# Fitting a minibinder to a charged site on a Bacillaceae hydrolase-like domain

The chemical problem at this site was to cover nonpolar side chains and exposed loop backbone while accommodating the acids, bases and histidines scattered among them. Burying a polar group costs it its water, so a binder generally has to offer a partner in return. The target was a KANL3/Tex30 alpha/beta hydrolase-like domain-containing protein from Bacillaceae, and the binder was a helical minibinder of 84 residues. All structures and binding outcomes here were computed, not measured.

Target sequence: MHDFNEGKVARNDESTINYTWICGKEKNNSICIMLPGLGYTTQRPLFHYATSVCLNENVDVLQVNYNYLENDAFKKLKHHEQDQWIYEDVKSVVETVLKDTEYGTYFILSKSIGTIPMAYEWNQGNFIDVAHTYGIWLTPLIKDEIVCNALSKTVIPSLYVIGTDDPHYKEELIASINENSTITGLVIPNANHGLEVKGDIKTSINIVNDVMASIETFIRKYKG

Starting binder sequence: HSDEEEALMSKFKKLLLLLAYTSDKEEKKELKKKIREVAAKMSEEALAEAIAEFFNQYPGLDEDEVDELYAFIMLLQDGDDDER

Backbone model:
């Protein structure tokens, strides 16, 4: 049985971010902060099932539900300004929602554009610095130097998942990231940026199953 | 923008739309190559404006395609888009 706490955080007149905070009936020691893609929302299969995995493992969930496709001010920004905007929004949501609540363990689960604020937090700030933090990076934007460096250099135990047909897949970058012993990688042949093989429904379902099994194993290993 | 730059912005948006509806891997590769060539001829300002206009004009794209297209487009602005 879980409590669903929905709300909004306004950072300024042009940024109001929806969130869903899912809490166990008893206080849990761990939380997973979920950072979705541009169009791949927290209602899509990877986040839907990852939420279920977290809740089954007594890990609370904070879904940061930004919607940049419907934000004209965001869409007018240059790419690097968009990156900063996303990071400031995520920071604002986490700090506001969790201001009076401390967890012993934090998971950050991100996908696509959501890996940008995660990488920013790894390199510039720490809005969750009171306990152990662990990273789950779905379709990370590794051709972005900040994202690649975060994965390559982190001492934070992390899991990443990427398809070989992803625009950001590059064998040389994956090899460099895999030299970091704190990173566990799942490289999926022929999967695109959605972690699907278009036209092959059975394989695409099996990919979701494999990703959820990896996330479940990772969470069980590190939850407090 | 000059008439030449406006023509490049228009071509860029048309090529992105074609890419979004192309499923063949080799055709996608050729479209990405053409998009890179057009983007390289555009000022940073024109490229950013064309990208913003594209996402405003085509809100009906499939959600999965939106993320993949954004992932590709960000590489054009960084100039480091070598797909292997």

In the starting model, the binder's helix 4 made most of the contacts. Its Asp67 hydrogen-bonded to the backbone of target Leu38, Gly39 and Tyr40, while its Glu63 and Asp64 formed salt bridges with target Arg44. Each candidate was made from the best design so far, called the template, and compared with it.

## Helix 4 and its neighbours

The A52P/N56E/Y70F candidate was predicted to bind far less tightly than the template. In helix 3, binder Ala52 had grazed target Lys75 and Asn56 had hydrogen-bonded to it. In helix 4, Tyr70 had rested on target Leu38 and Ile113 and hydrogen-bonded to Gln82. No reliable pose emerged for the candidate. Proline could have disrupted helix 3, and phenylalanine lacks tyrosine's hydroxyl, but these effects could not be separated.

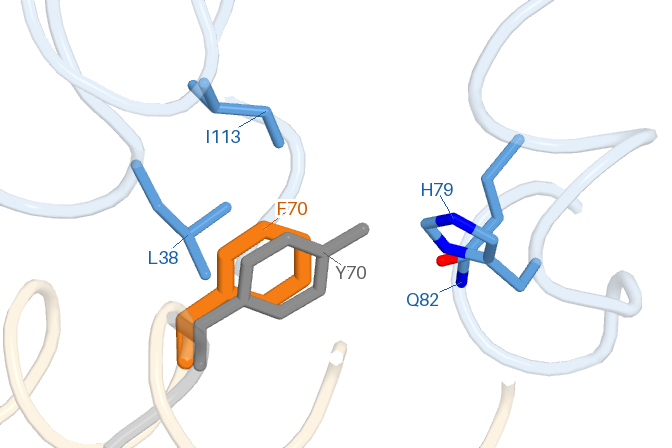
Y70F near target Leu38, Gln82 and Ile113, with the old side chain gray, the new one orange and target residues blue. Throughout, dashed lines are the polar contacts of just the one model drawn; the text goes by what most predictions agree on, which may be fewer bonds.

K32Y/A52E/E68M, also built from the starting design, was computed to be much the weaker binder. Binder Lys32, in helix 2, and Ala52 had only brushed target Pro167 and Lys75, respectively, whereas Glu68 in helix 4 had lain against Pro167 and His193. Losing that carboxylate was a plausible cause, although without a trustworthy pose it remained a guess.

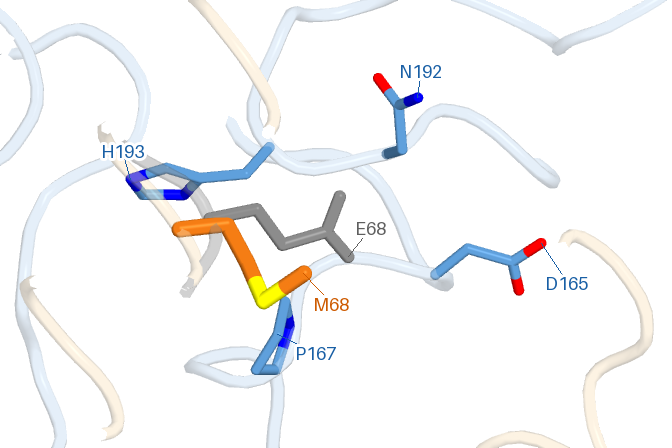
E68M beside target Asp165, Pro167 and His193.

E63L/V66Y/M74N was expected to bind much more weakly than the template. All three mutations fell in helix 4. Leucine could not keep binder Glu63's salt bridge to target Arg44, and tyrosine added bulk where Val66 had met target Leu38 and Leu69. Asparagine shortened a side chain that had reached target His79, Leu141, Asp144 and His168. Any of these might explain why the complex could not be placed with confidence.

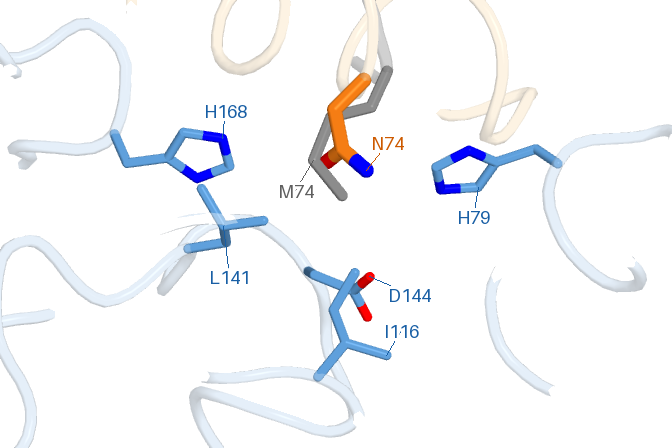
M74N among target His79, Leu141, Asp144 and His168.

With D64N, predicted affinity improved over the template. Binder Asp64 had paired with target Arg44, but it had also sat close to the like charge of target Glu196. The similarly sized, neutral Asn64 gave up the salt bridge, hydrogen-bonded to Glu196 and settled against target Tyr40. Turning a repulsion into a hydrogen bond apparently outweighed the lost ion pair. This candidate became the template.

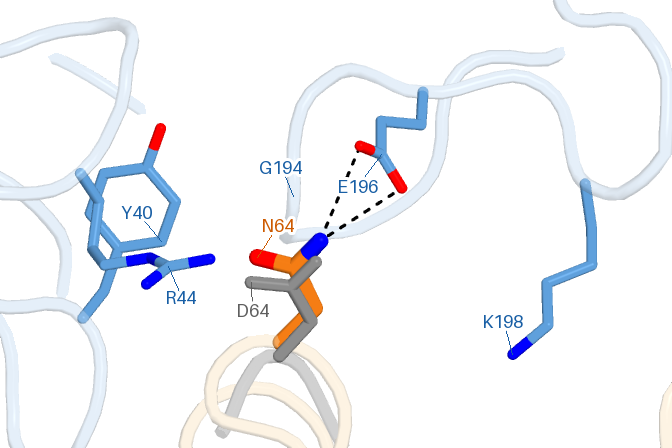
D64N near target Tyr40, Arg44 and Glu196.

The affinity of T22S/M74R/Q77I was estimated to be higher than the template's. Binder Arg74 kept methionine's contacts with target His79 and Leu141, exchanged His168 for Ile116, and added a hydrogen bond to His79 and salt bridges to Asp83 and Asp144. A long aliphatic stem with a charged tip seemed well suited to a nonpolar patch flanked by acids.

Binder Ile77 leaned on target His79 as glutamine had, and loop position 22 made no lasting contact either way. Binder Glu44 and Asp78 lost their polar links to target Lys78 and His79, respectively. Arginine was the likeliest source of the gain, though it was not tested alone, and all three mutations were carried forward.

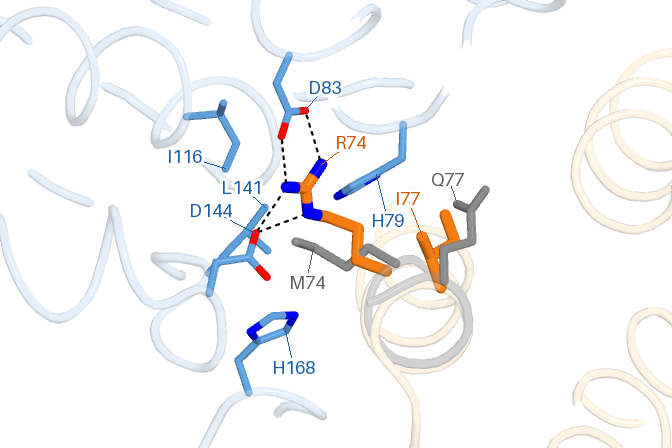
M74R and Q77I with target His79, Asp83, Ile116, Leu141 and Asp144.

## Helix 3 and the rim of the site

Judged by its model, E44Q/A52Y/A71S may well have bound less tightly than the template. Binder Gln44 lost glutamate's faint contact with target Lys78, while Tyr52 spread over target Asp72, Lys75 and Lys76 and hydrogen-bonded to Asp72. In helix 4, Ser71 kept the backbone hydrogen bond to target His168 and the contact with His193, but left Pro167. A hydroxyl may have been unwelcome there, although the contacts did not settle the cause. The template stayed.

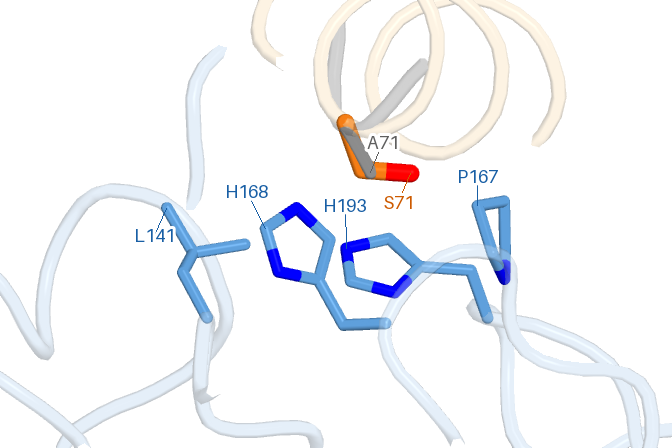
A71S beside target Pro167, His168 and His193.

Y21K/A48L/I77E was built from the same template and was predicted to be the stronger binder. In helix 3, binder Leu48 reached target Lys78, which alanine had not, and Glu44 regained its salt bridge to that lysine. Binder Glu77 added a hydrogen bond to its contact with target His79, while Lys21 in helix 1 merely brushed target Lys198. Elsewhere, binder Tyr70 recovered its hydrogen bond to target Gln82. The gain may have been shared among these changes, and all three mutations entered the template.

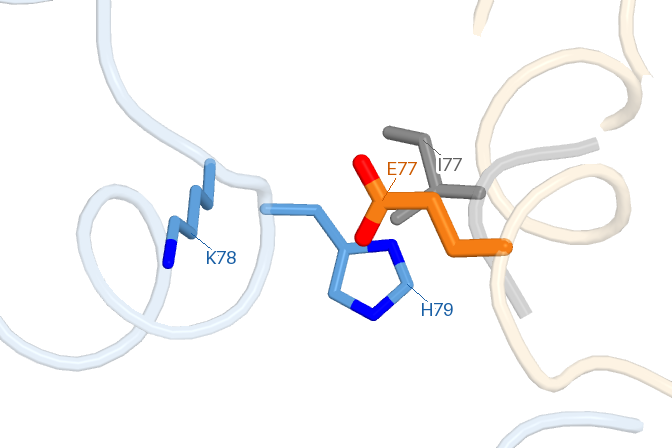
I77E next to target Lys78 and His79.

A20G was expected to bind on par with the template. Binder Ala20, in helix 1, had scarcely reached target Lys198. Glycine made a backbone hydrogen bond to it, while binder Val66 lost touch with target Leu38. A bond at the exposed rim probably counted for little, and the mutation was not kept.

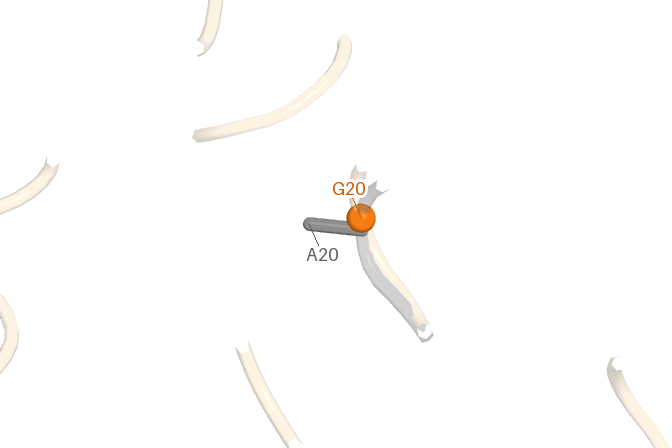
A20G, with no target residue close enough to be drawn.

With E5D/S23A/I51K, predicted affinity stayed about level. Binder position 5, in helix 1, remained off the interface, and loop position 23 skimmed target Lys198 as before. In helix 3, Lys51 hydrogen-bonded to target Gln82, where isoleucine had made no stable contact. The bond to Lys198 from binder residue 20 also appeared, this time with alanine, so it did not require glycine. The added bonds brought no evident benefit, and the template was unchanged.

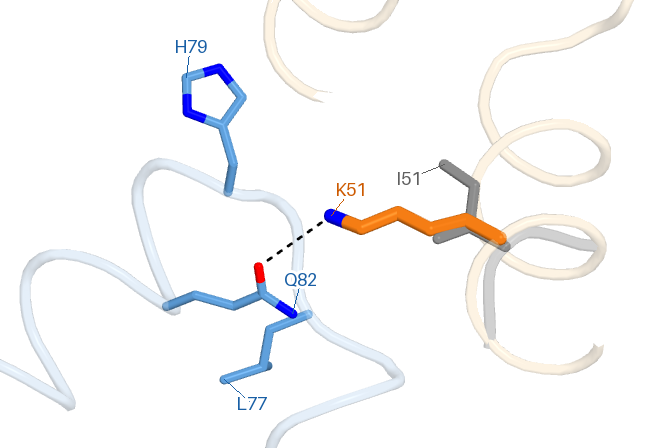
I51K near target Leu77, His79 and Gln82.

The affinity of K14R/N56T/V66I was estimated to be close to the template's. Binder Arg14 in helix 1, like the lysine before it, had no steady partner. Thr56 preserved the hydrogen bond to target Lys75, and Ile66 covered target Leu38 and Leu69 as valine had. Each replacement retained the old chemistry, which fitted the outcome. None was adopted.

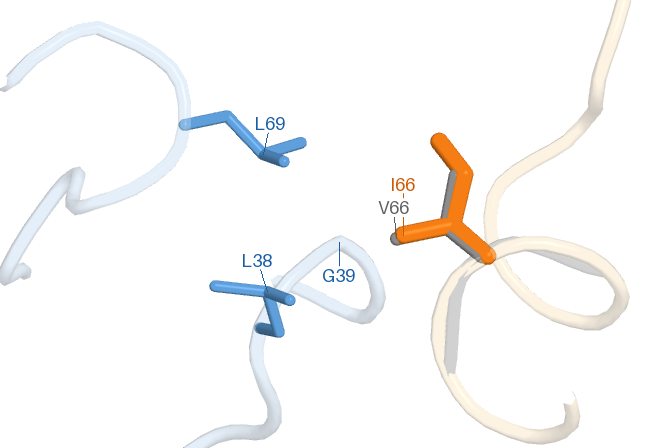
V66I against target Leu38, Gly39 and Leu69.

## The histidine loops and the acidic patch

E68D/A71M/R74V may well have bound far less tightly than the template, going by the prediction. Aspartate shortened binder Glu68, which had lain on target Pro167 and His193. Methionine enlarged Ala71, whose backbone had come close enough to bond with target His168. Valine removed the reach and charge with which Arg74 had engaged target Asp83 and Asp144. No dependable pose was found, leaving all three under suspicion.

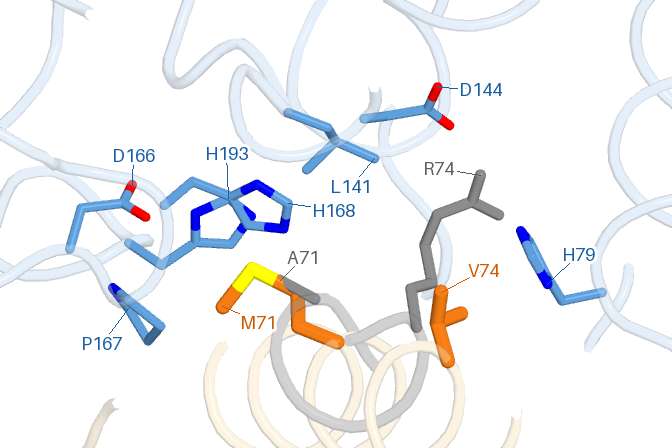
A71M and R74V among target His79, Leu141, Asp144, His168 and His193.

A52Y/E68W/A71L, made from the same template, was computed to be by far the weaker binder. It too lacked a credible pose. Binder Tyr52 had been accommodated beside target Lys75 in an earlier candidate, which pointed toward the helix 4 mutations. Tryptophan and leucine probably crowded target Pro167, His168 and His193, where glutamate and alanine had fitted. Size could not be the whole story at position 68, since the aspartate candidate had also lost its pose.

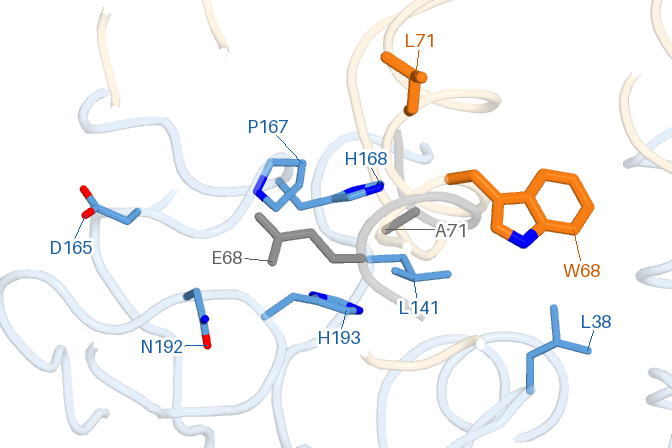
E68W and A71L, laid onto the earlier design's pose, near target Pro167, His168 and His193.

S22G/R74L/D80E was expected to show weaker binding than the template. Binder loop positions 22 and 80 kept their glancing contacts with target Lys198 and Lys143, respectively. Leu74 retained only target His79, losing Ile116, Leu141 and the salt bridges to Asp83 and Asp144. Binder Glu65 and Asp82 also lost their ion pairs with target Lys198 and Lys143. Leucine's shorter reach and lack of charge offered the simplest explanation, though not an isolated one.

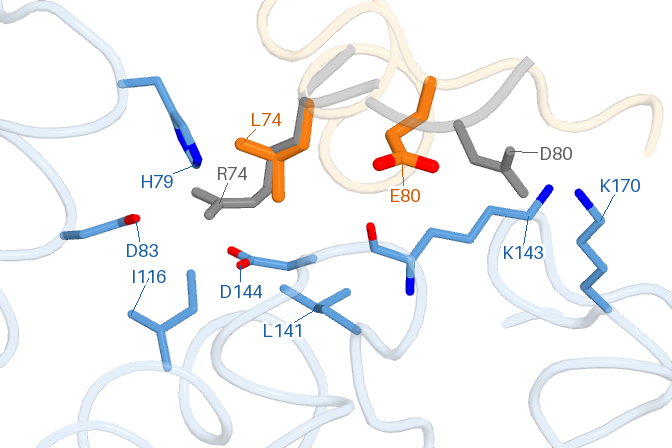
R74L and D80E with target His79, Asp83, Leu141, Lys143 and Asp144.

## The leucine patch and the flanking charges

With V66I alone, the template's predicted affinity was essentially retained. Binder Ile66 met the same target residues as valine, Leu38 and Leu69, and the backbone bond from binder Ala20 to target Lys198 reappeared. The patch seemed to accept an extra methylene without rewarding it, so valine stayed.

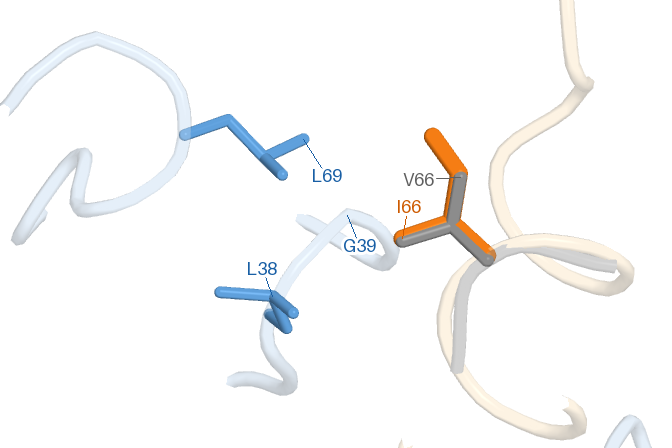
V66I beside target Leu38 and Leu69.

The affinity of F55I was estimated to be lower than the template's. Binder Phe55, in helix 3, had rested on target Leu69, which isoleucine hardly reached. Farther away, binder Asp82 lost its salt bridge to target Lys143, while Phe72 gained contact with target Pro167. As a single mutation, this suggested that hydrophobicity alone was insufficient and that the ring's reach mattered.

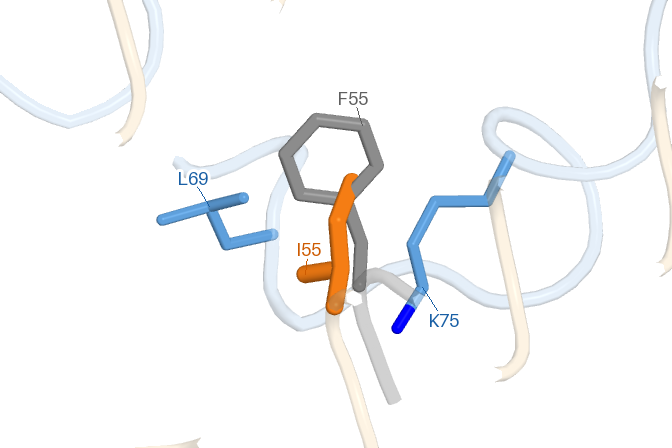
F55I near target Leu69 and Lys75.

As modelled, F55A/E63A/N64G may well have bound much less tightly than the template. Binder Ala55 lost target Leu69 altogether. Ala63 still touched target Tyr40 and Arg44 but could form no salt bridge, and Gly64 lost the hydrogen bond to target Glu196. Helix 3 appeared to shift, with binder Leu48 moving from target Lys78 to Lys75. Removing the charge at position 64 had helped earlier, but asparagine had also supplied a side-chain donor, which glycine lacked. The losses probably accumulated.

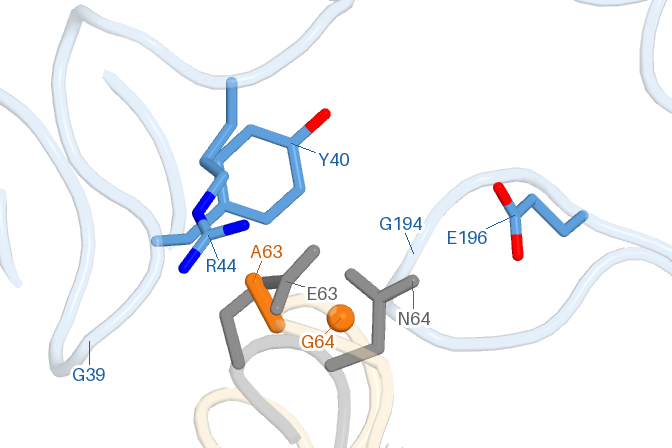
E63A and N64G near target Tyr40, Arg44 and Glu196.

A71S/R74E/L75V was built from the template and predicted to be much the weaker binder. Binder Glu74 still touched target His79, but placed a negative charge near Asp83 and Asp144, where arginine had formed salt bridges. Binder Ser71 lost the backbone hydrogen bond to target His168, and Val75 traded His168 for Pro167 while keeping Lys143. Repulsion probably contributed heavily, although the loosened hold on His168 could also have mattered.

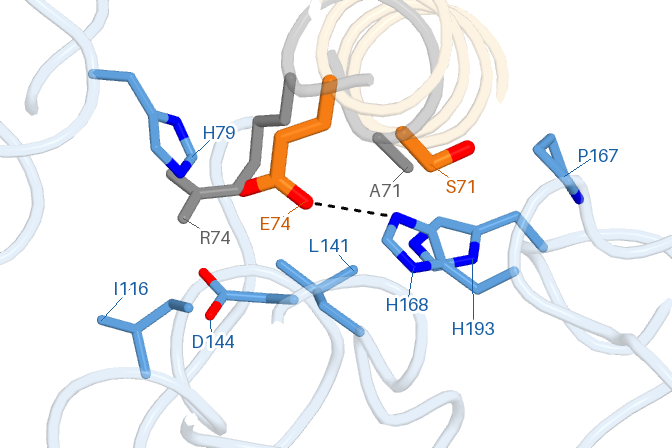
R74E and A71S among target His79, Asp144, Pro167, His168 and His193.

## What the site favored

The best design was the template established by Y21K/A48L/I77E, which differed from the start by Y21K/T22S/A48L/D64N/M74R/Q77E. It was predicted to bind far better than the starting design, and its interface was modelled with confidence.

Final binder sequence: HSDEEEALMSKFKKLLLLLAKSSDKEEKKELKKKIREVAAKMSEEALLEAIAEFFNQYPGLDENEVDELYAFIRLLEDGDDDER

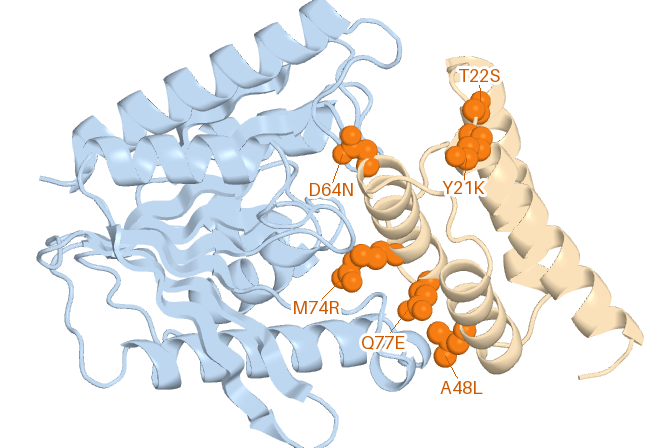
The final complex, with the target pale blue, the binder pale orange and the side chains that differ from the start as orange spheres.

The predictions favored a binder whose helix 4 matched the target's local charges: an acid at position 63 for target Arg44, a neutral amide at 64 for Glu196, and a long, positive side chain at 74 for Asp83 and Asp144. Binder Asp67 held the target's loop backbone and Tyr70 bridged Leu38, Ile113 and Gln82, though the former was never varied and the latter never alone.

On the nonpolar side, the models preferred phenylalanine at binder position 55 and accepted valine or isoleucine at 66. Binder Glu44, Leu48 and Glu77 suited target Lys78 and His79, on evidence from combined mutations.

The predictions argued against an acid at binder position 64 or 74, short side chains at 55 or 74, and replacing Glu68 or enlarging Ala71 beside the target's histidine loops. Only the lessons at 55, 64 and 66 had support from single mutations at those core positions. Extra hydrogen bonds at the rim did little for predicted binding.